# Fitting a minibinder to a MarR family regulator

A protein surface made of small nonpolar side chains interspersed with polar and charged ones poses an awkward problem: a binder has to cover the greasy parts without stranding polar groups away from water. The target here, a DNA-binding MarR family transcriptional regulator from Actinomycetes, presented such a surface, mostly on helices.

Target sequence: MTTVPVEQRLGLDIKRAEQALMAEKNRVLAAHGLTVAQYAVLLTLRESPGISGAGIARACLVTPQAASAVLKTLELKGLVARSRDEWTRNSSHIELTAEGGHLLAEADRDAAAVEQRILDVLTDAERTTLRGLLERCVSAVHPGGDTRKP

Starting 72-residue minibinder: SDPAEDAFYEEFNPKYEELLYVAGDSRNPDSFSPEAKEVYDELLELYIDFMKSKYPQNTEEDIKDDLNFRYL

A model of the two together, with the target as the first chain:
Amino acid sequence: MTTVPVEQRLGLDIKRAEQALMAEKNRVLAAHGLTVAQYAVLLTLRESPGISGAGIARACLVTPQAASAVLKTLELKGLVARSRDEWTRNSSHIELTAEGGHLLAEADRDAAAVEQRILDVLTDAERTTLRGLLERCVSAVHPGGDTRKP
Amino acid sequence: SDPAEDAFYEEFNPKYEELLYVAGDSRNPDSFSPEAKEVYDELLELYIDFMKSKYPQNTEEDIKDDLNFRYL
């Protein structure tokens, strides 16, 4: 067999799940003036303080250009700022502002509630299994190492 | 679920697949060939129409950045 039969492919199932989750996240995040992309970057900054723009792109699995565009908007909105490093004078480190942290905390309560609705229909064992299976799928299409392109 | 969402994805998904086909490995809209740019503009129009109708507070620039972030 040289071609996976369509009925055995998982791409549509993964896409449907992702699209359903993102549609509901869009709805709740729009009330806070945020797109899903903006929320994803703010969340990444909270989880990895001082991360670079390249680090954000890797963490979100997006191009550096796509991450840079979102960061520019967040910076103009006063939600993120570049930290200065006296040693290097390098402004590549990015941090949440106080306003960004407050907005993220409010938005994340609503976004986390969406996640909770998914978790409520799964057992603990199913959650652990699903996470592991998804991680394996990601690794299968993005083998570790030096893969810089989408 | 939501019929407006279903209708959007029925139109968006094939157009997105067309974009990936005509754009090849390119993911920067500023560098798209004329054919890829045309498909991208159609995809973006679908996305803006849907996102603005559902979430009026989003600006077109934020929606464009969101599309590029999530799909390119």

All structures and binding effects came from a structure prediction model's assessment of the interface, not from measurement. Each design was one mutation in the binder, compared with the running best.

## The loops and first helix

The first design had tyrosine in place of Gln57, a loop residue that lay against the target's Ala30 and hydrogen-bonded to its backbone. Predicted affinity was essentially unchanged. The tyrosine only grazed Ala30, and binder Asp62 lost a hydrogen bond to target Gln38, so neither bond seemed essential. Gln57 stayed.

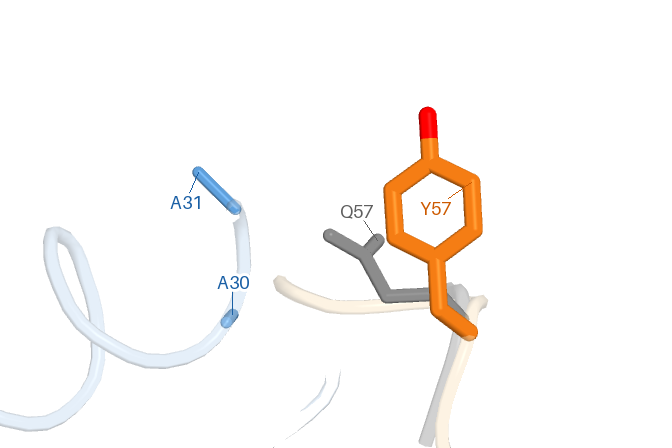
Tyrosine (orange) in place of Gln57 (gray), with the target's Ala30 and Ala31 (blue). Only one of the repeated predictions is pictured each time, with dashes for its possible hydrogen bonds; the text goes by what most predictions agree on, which may be fewer bonds.

Next came proline in place of Glu5, which brushed target Ala23 from the first helix. Predicted binding was weaker, and the complex could not be modelled reliably. So slight a contact hardly explained this; proline, lacking a backbone NH, may have disturbed the helix.

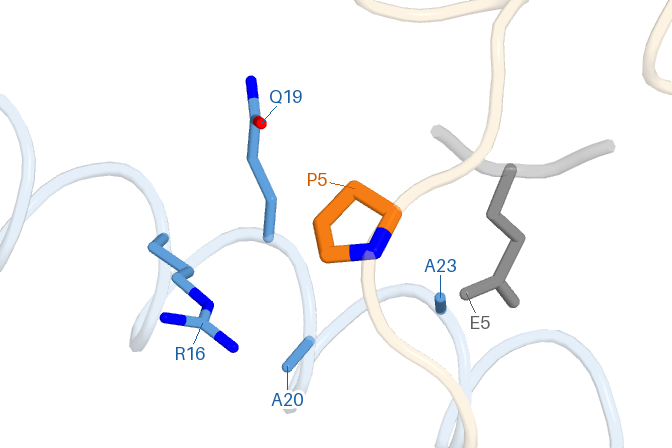
Proline in place of Glu5, with target Arg16, Gln19, Ala20 and Ala23.

Glutamate in place of the binder's Arg27 reversed the charge of a loop residue that just reached target Thr63. The design was predicted to bind about as well. Glutamate settled against Thr63, while binder Asp62 lost its bond to target Gln38. Charge seemed to matter little here, and arginine remained.

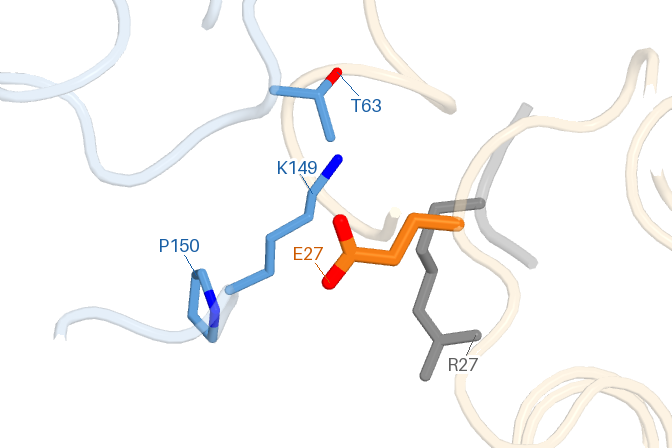
Glutamate in place of binder Arg27, with target Thr63, Lys149 and Pro150.

Phenylalanine in place of Tyr9 removed the hydroxyl from a first-helix ring resting on target Gln19. Predicted affinity held level. The ring still met Gln19, suggesting that the hydroxyl added little, and the mutation was set aside.

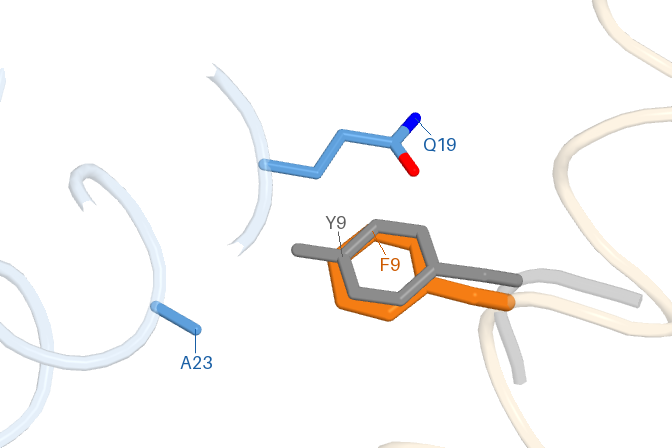
Phenylalanine in place of Tyr9, with target Gln19 and Ala23.

## The third helix and other contact points

Glutamate went in place of Arg70, a third-helix residue lying against the target's Met22 and Val36. Predicted binding was much weaker, with no dependable pose. Arginine's long hydrocarbon stem can cover nonpolar groups, whereas glutamate probably covered less and brought a negative charge near target Glu18.

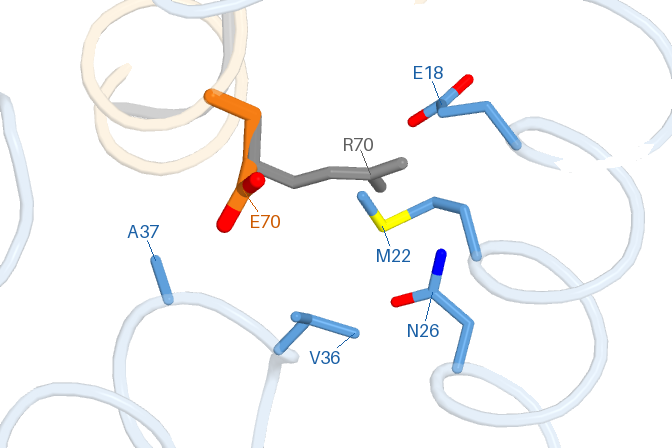
Glutamate in place of Arg70, with target Glu18, Met22, Asn26, Val36 and Ala37.

On the same helix, glutamate in place of Asp62 lengthened a side chain that hydrogen-bonded to target Gln38 and formed a salt bridge with Lys77. Predicted affinity was higher, making this the running best. Glu62 kept both interactions and also leaned on target Thr73. Binder Asn58 gained a hydrogen bond to the backbone of target Gly33, while binder Asp65 lost one to Thr73. The extra methylene plausibly added packing and let the carboxylate reach its partners more comfortably.

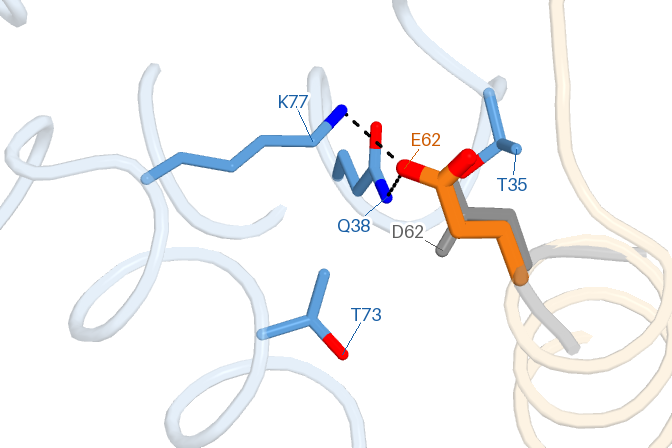
Glutamate in place of Asp62, with target Thr35, Gln38, Thr73 and Lys77.

Glycine in place of Arg70 removed the side chain covering target Met22 and Val36. This design was predicted to bind far worse, and Gly70 made no lasting contact. Binder Met51 and Asn58 let go of target Asn26 and Gly33, though binder Asn13 met target Lys15 and binder Asp65 regained its bond to Thr73. Since glycine brought no opposing charge, lost coverage was a likely cause at this position, perhaps compounded by a floppier helix.

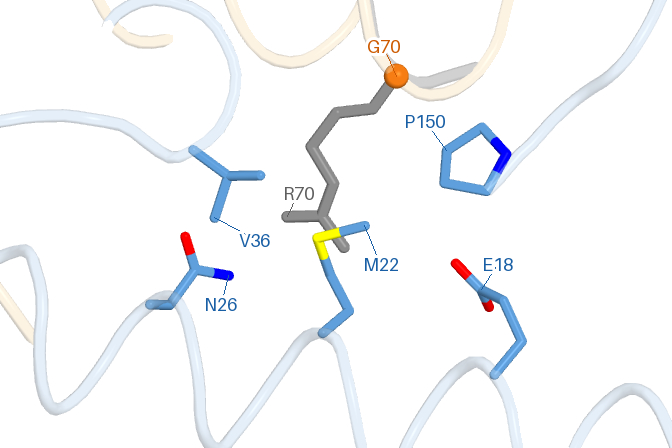
Glycine in place of Arg70, with target Glu18, Met22, Asn26, Val36 and Pro150.

Tryptophan in place of Tyr9 enlarged the ring on target Gln19. Predicted binding was about the same. The indole found no further partner, so its extra area apparently went unused, and Tyr9 stayed.

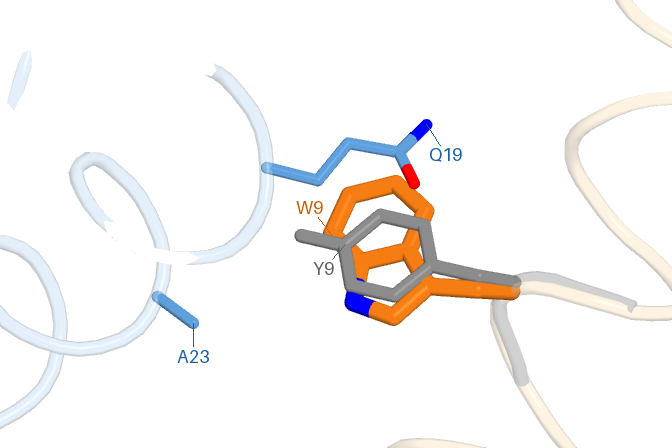
Tryptophan in place of Tyr9, with target Gln19 and Ala23.

Another design had histidine in place of Glu62, which engaged the target's Gln38, Thr73 and Lys77. Predicted affinity was far lower, and the binder's placement became uncertain. Histidine can hydrogen-bond, but its mostly neutral ring presumably could not replace the charge pairing with Lys77.

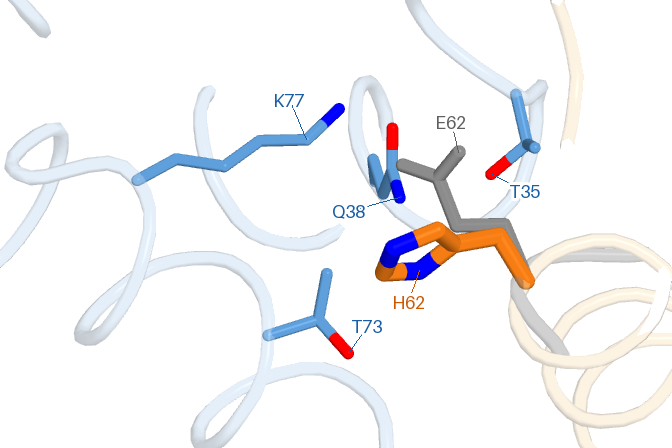
Histidine in place of Glu62, overlaid on the earlier pose, with target Thr35, Gln38, Thr73 and Lys77.

In the running best, binder Arg27 lay against the like-charged Arg148 near the target's C-terminus. With glutamine in place of Arg27, predicted binding was comparable. Glutamine rested on target Thr63 instead, and binder Asn28 lost contact with target Gln65. The repulsion may have been mild at this edge, and the mutation was not kept.

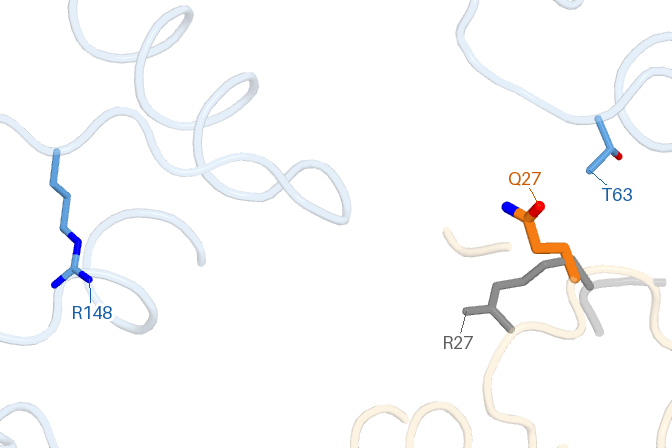
Glutamine in place of binder Arg27, with target Thr63 and Arg148.

Valine in place of Phe69 shrank a third-helix side chain nestled among the target's Ala37, Ala40, Val41, Cys60, Val62, Ala67 and Val70. The design was predicted to bind much worse and gave no trustworthy pose. Valine was nonpolar too, but probably too short to fill this pocket, and its branching suits helices poorly.

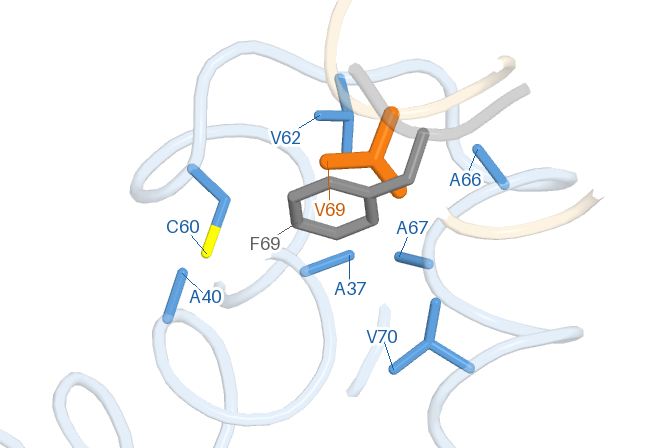
Valine in place of Phe69, with target Ala37, Ala40, Cys60, Val62, Ala66, Ala67 and Val70.

Methionine in place of Glu62 put an uncharged chain of similar length where the acid had met target Gln38, Thr73 and Lys77. Predicted binding was far weaker, without a reliable arrangement of the chains. Together with histidine, this suggested that reach helped only when it delivered a carboxylate.

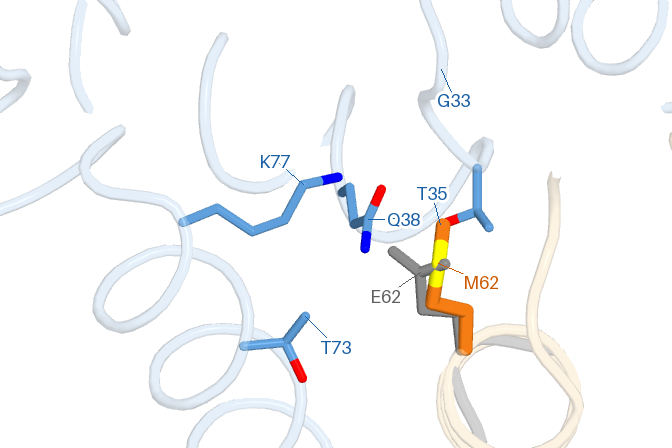
Methionine in place of Glu62, with target Gly33, Thr35, Gln38, Thr73 and Lys77.

Leucine in place of Tyr9 exchanged the ring on target Gln19 for an aliphatic group. Predicted affinity barely moved, so tyrosine remained. Leucine still met Gln19; binder Asn13 picked up target Lys15, and binder Asn28 left target Gln65. The contact apparently needed no aromatic ring.

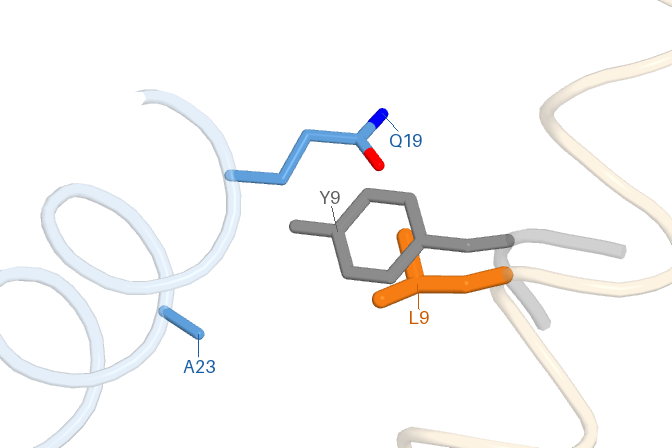
Leucine in place of Tyr9, with target Gln19 and Ala23.

## Around the target's Gly33 loop and flanking helices

Phenylalanine went in place of Asn58, a loop residue that hydrogen-bonded to the backbone of target Gly33 and touched Thr35. Predicted affinity was much higher, and this became the running best. The ring spread over the target's Ala30, Gly33, Leu34 and Thr35, while binder Tyr55 gained a hydrogen bond to the backbone of target Arg27. Alanine and glycine leave room for a flat ring to approach, and burying that surface probably outweighed the lost hydrogen bond.

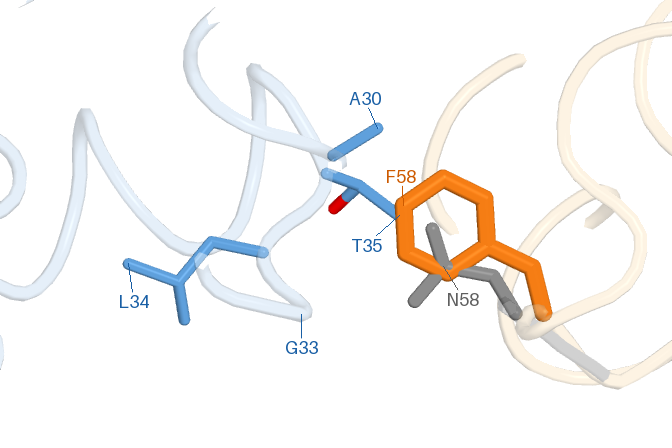
Phenylalanine in place of Asn58, with target Ala30, Gly33, Leu34 and Thr35.

Leucine in place of Glu5 put a nonpolar group at the faint contact with target Ala23. The design was predicted to bind no better or worse. Leucine rested on Ala23, but binder Glu62 lost its packing against target Thr73. The new contact was perhaps too peripheral to matter, and Glu5 stayed.

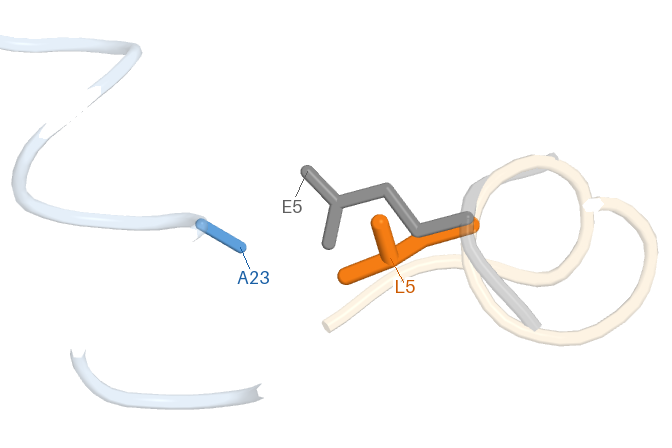
Leucine in place of Glu5, with target Ala23.

Alanine in place of Asp65 trimmed a third-helix residue that touched target Ala69. Predicted binding was similar. Alanine met both Ala69 and Val70 of the target, and binder Glu61 gained a salt bridge to target Lys72 and contact with Thr73. This acid seemed dispensable, but the added contacts brought no clear benefit and the mutation was dropped.

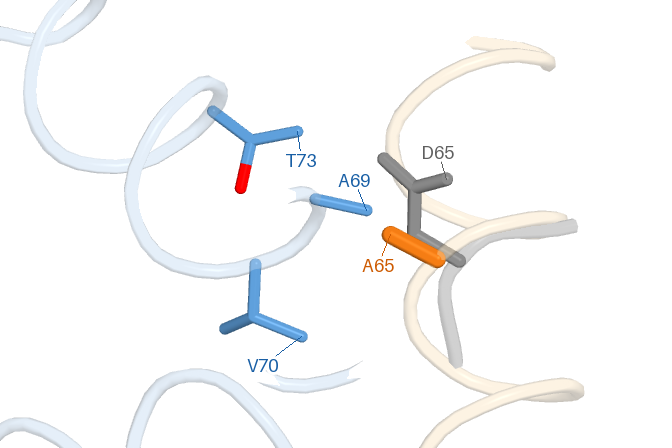
Alanine in place of Asp65, with target Ala69, Val70 and Thr73.

Next door, valine went in place of Asp66, which lay against target Thr35 and Ala37 and hydrogen-bonded to the Ala37 backbone. Predicted affinity was far lower, and no convincing pose emerged. Ala37 sat near the start of a helix, where backbone NH groups lack their usual partners, and valine could not accept a hydrogen bond there.

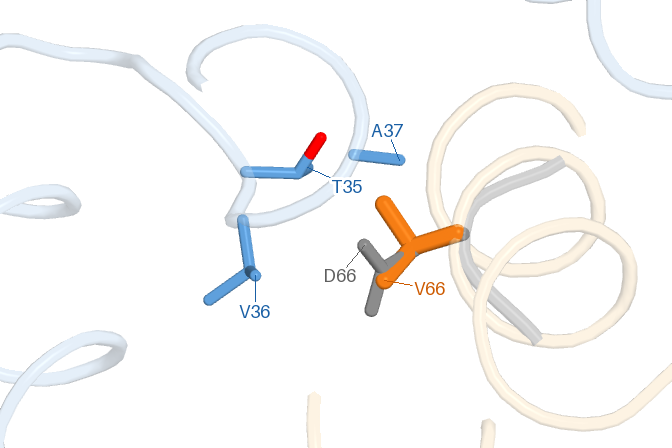
Valine in place of Asp66, overlaid on the earlier pose, with target Thr35, Val36 and Ala37.

Threonine in place of Asn28 altered a loop residue that only skimmed target Gln65. Predicted binding stayed much the same. Threonine made fuller contact with Gln65, apparently to little effect, and was not carried forward.

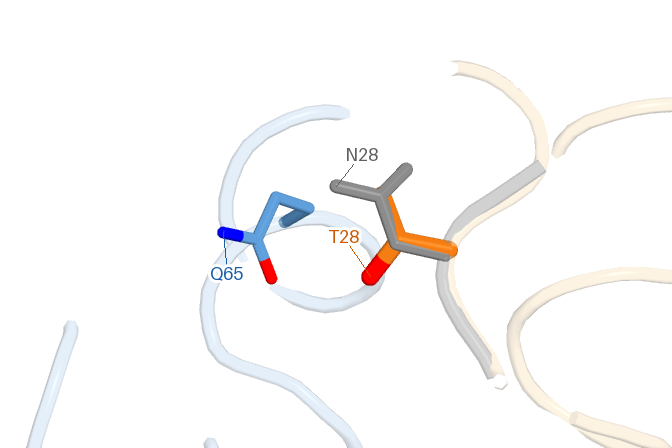
Threonine in place of Asn28, with target Gln65.

Asparagine in place of Asp66 kept the shape but removed the charge of the residue on target Thr35 and Ala37. This design was predicted to bind worse. Asparagine retained the Thr35 contact and the backbone hydrogen bond but no longer packed against Ala37, while binder Arg70 gained a salt bridge to target Glu18. The loss was smaller than with valine, suggesting that the hydrogen bond mattered and that a charged acceptor best suited the helix's partially positive end.

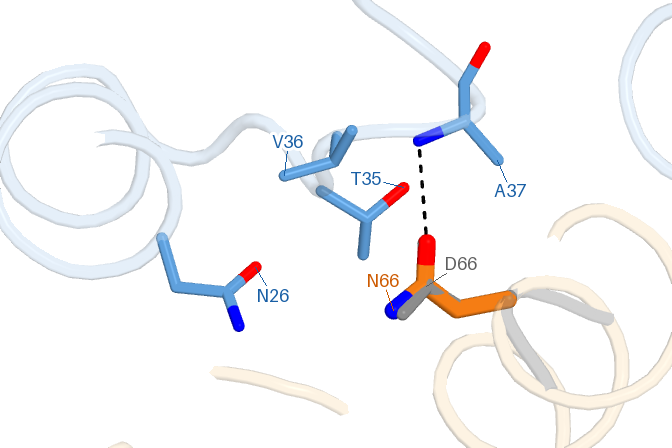
Asparagine in place of Asp66, with target Asn26, Thr35, Val36 and Ala37.

## The assembled interface

The best design overall carried glutamate in place of Asp62 and phenylalanine in place of Asn58. Its interface was modelled with confidence, and its predicted binding was much stronger than that of the starting design.

Final sequence: SDPAEDAFYEEFNPKYEELLYVAGDSRNPDSFSPEAKEVYDELLELYIDFMKSKYPQFTEEEIKDDLNFRYL

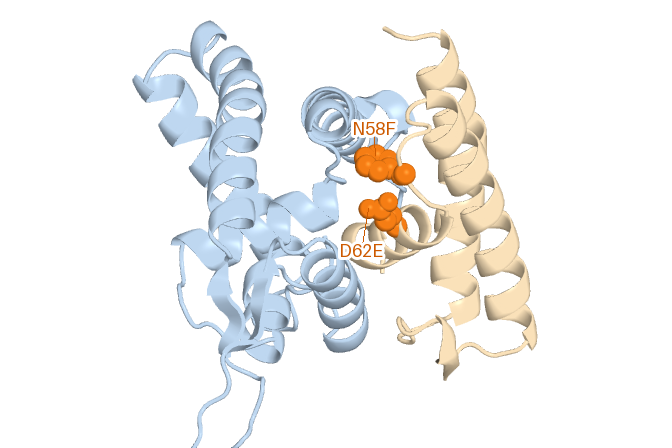
The final complex, with the target pale blue, the binder pale orange and the mutated side chains as orange spheres.

The predictions favored an interface carried by the binder's third helix and the preceding loop. They called for large nonpolar rings at binder position 69, in the pocket around target Ala37 and Val70, and at position 58, across target Ala30 to Thr35. Position 62 did best with a long acid reaching target Gln38 and Lys77, position 66 with aspartate at the target's Ala37 backbone, and position 70 with arginine covering target Met22 and Val36.

Binder positions 9, 27, 28, 57 and 65 tolerated the mutations tried, and extra contacts there did not by themselves raise predicted affinity. The changes to avoid, by these predictions, were shrinking Phe69, neutralizing Glu62 or Asp66, shortening Arg70 or reversing its charge, and putting proline at position 5.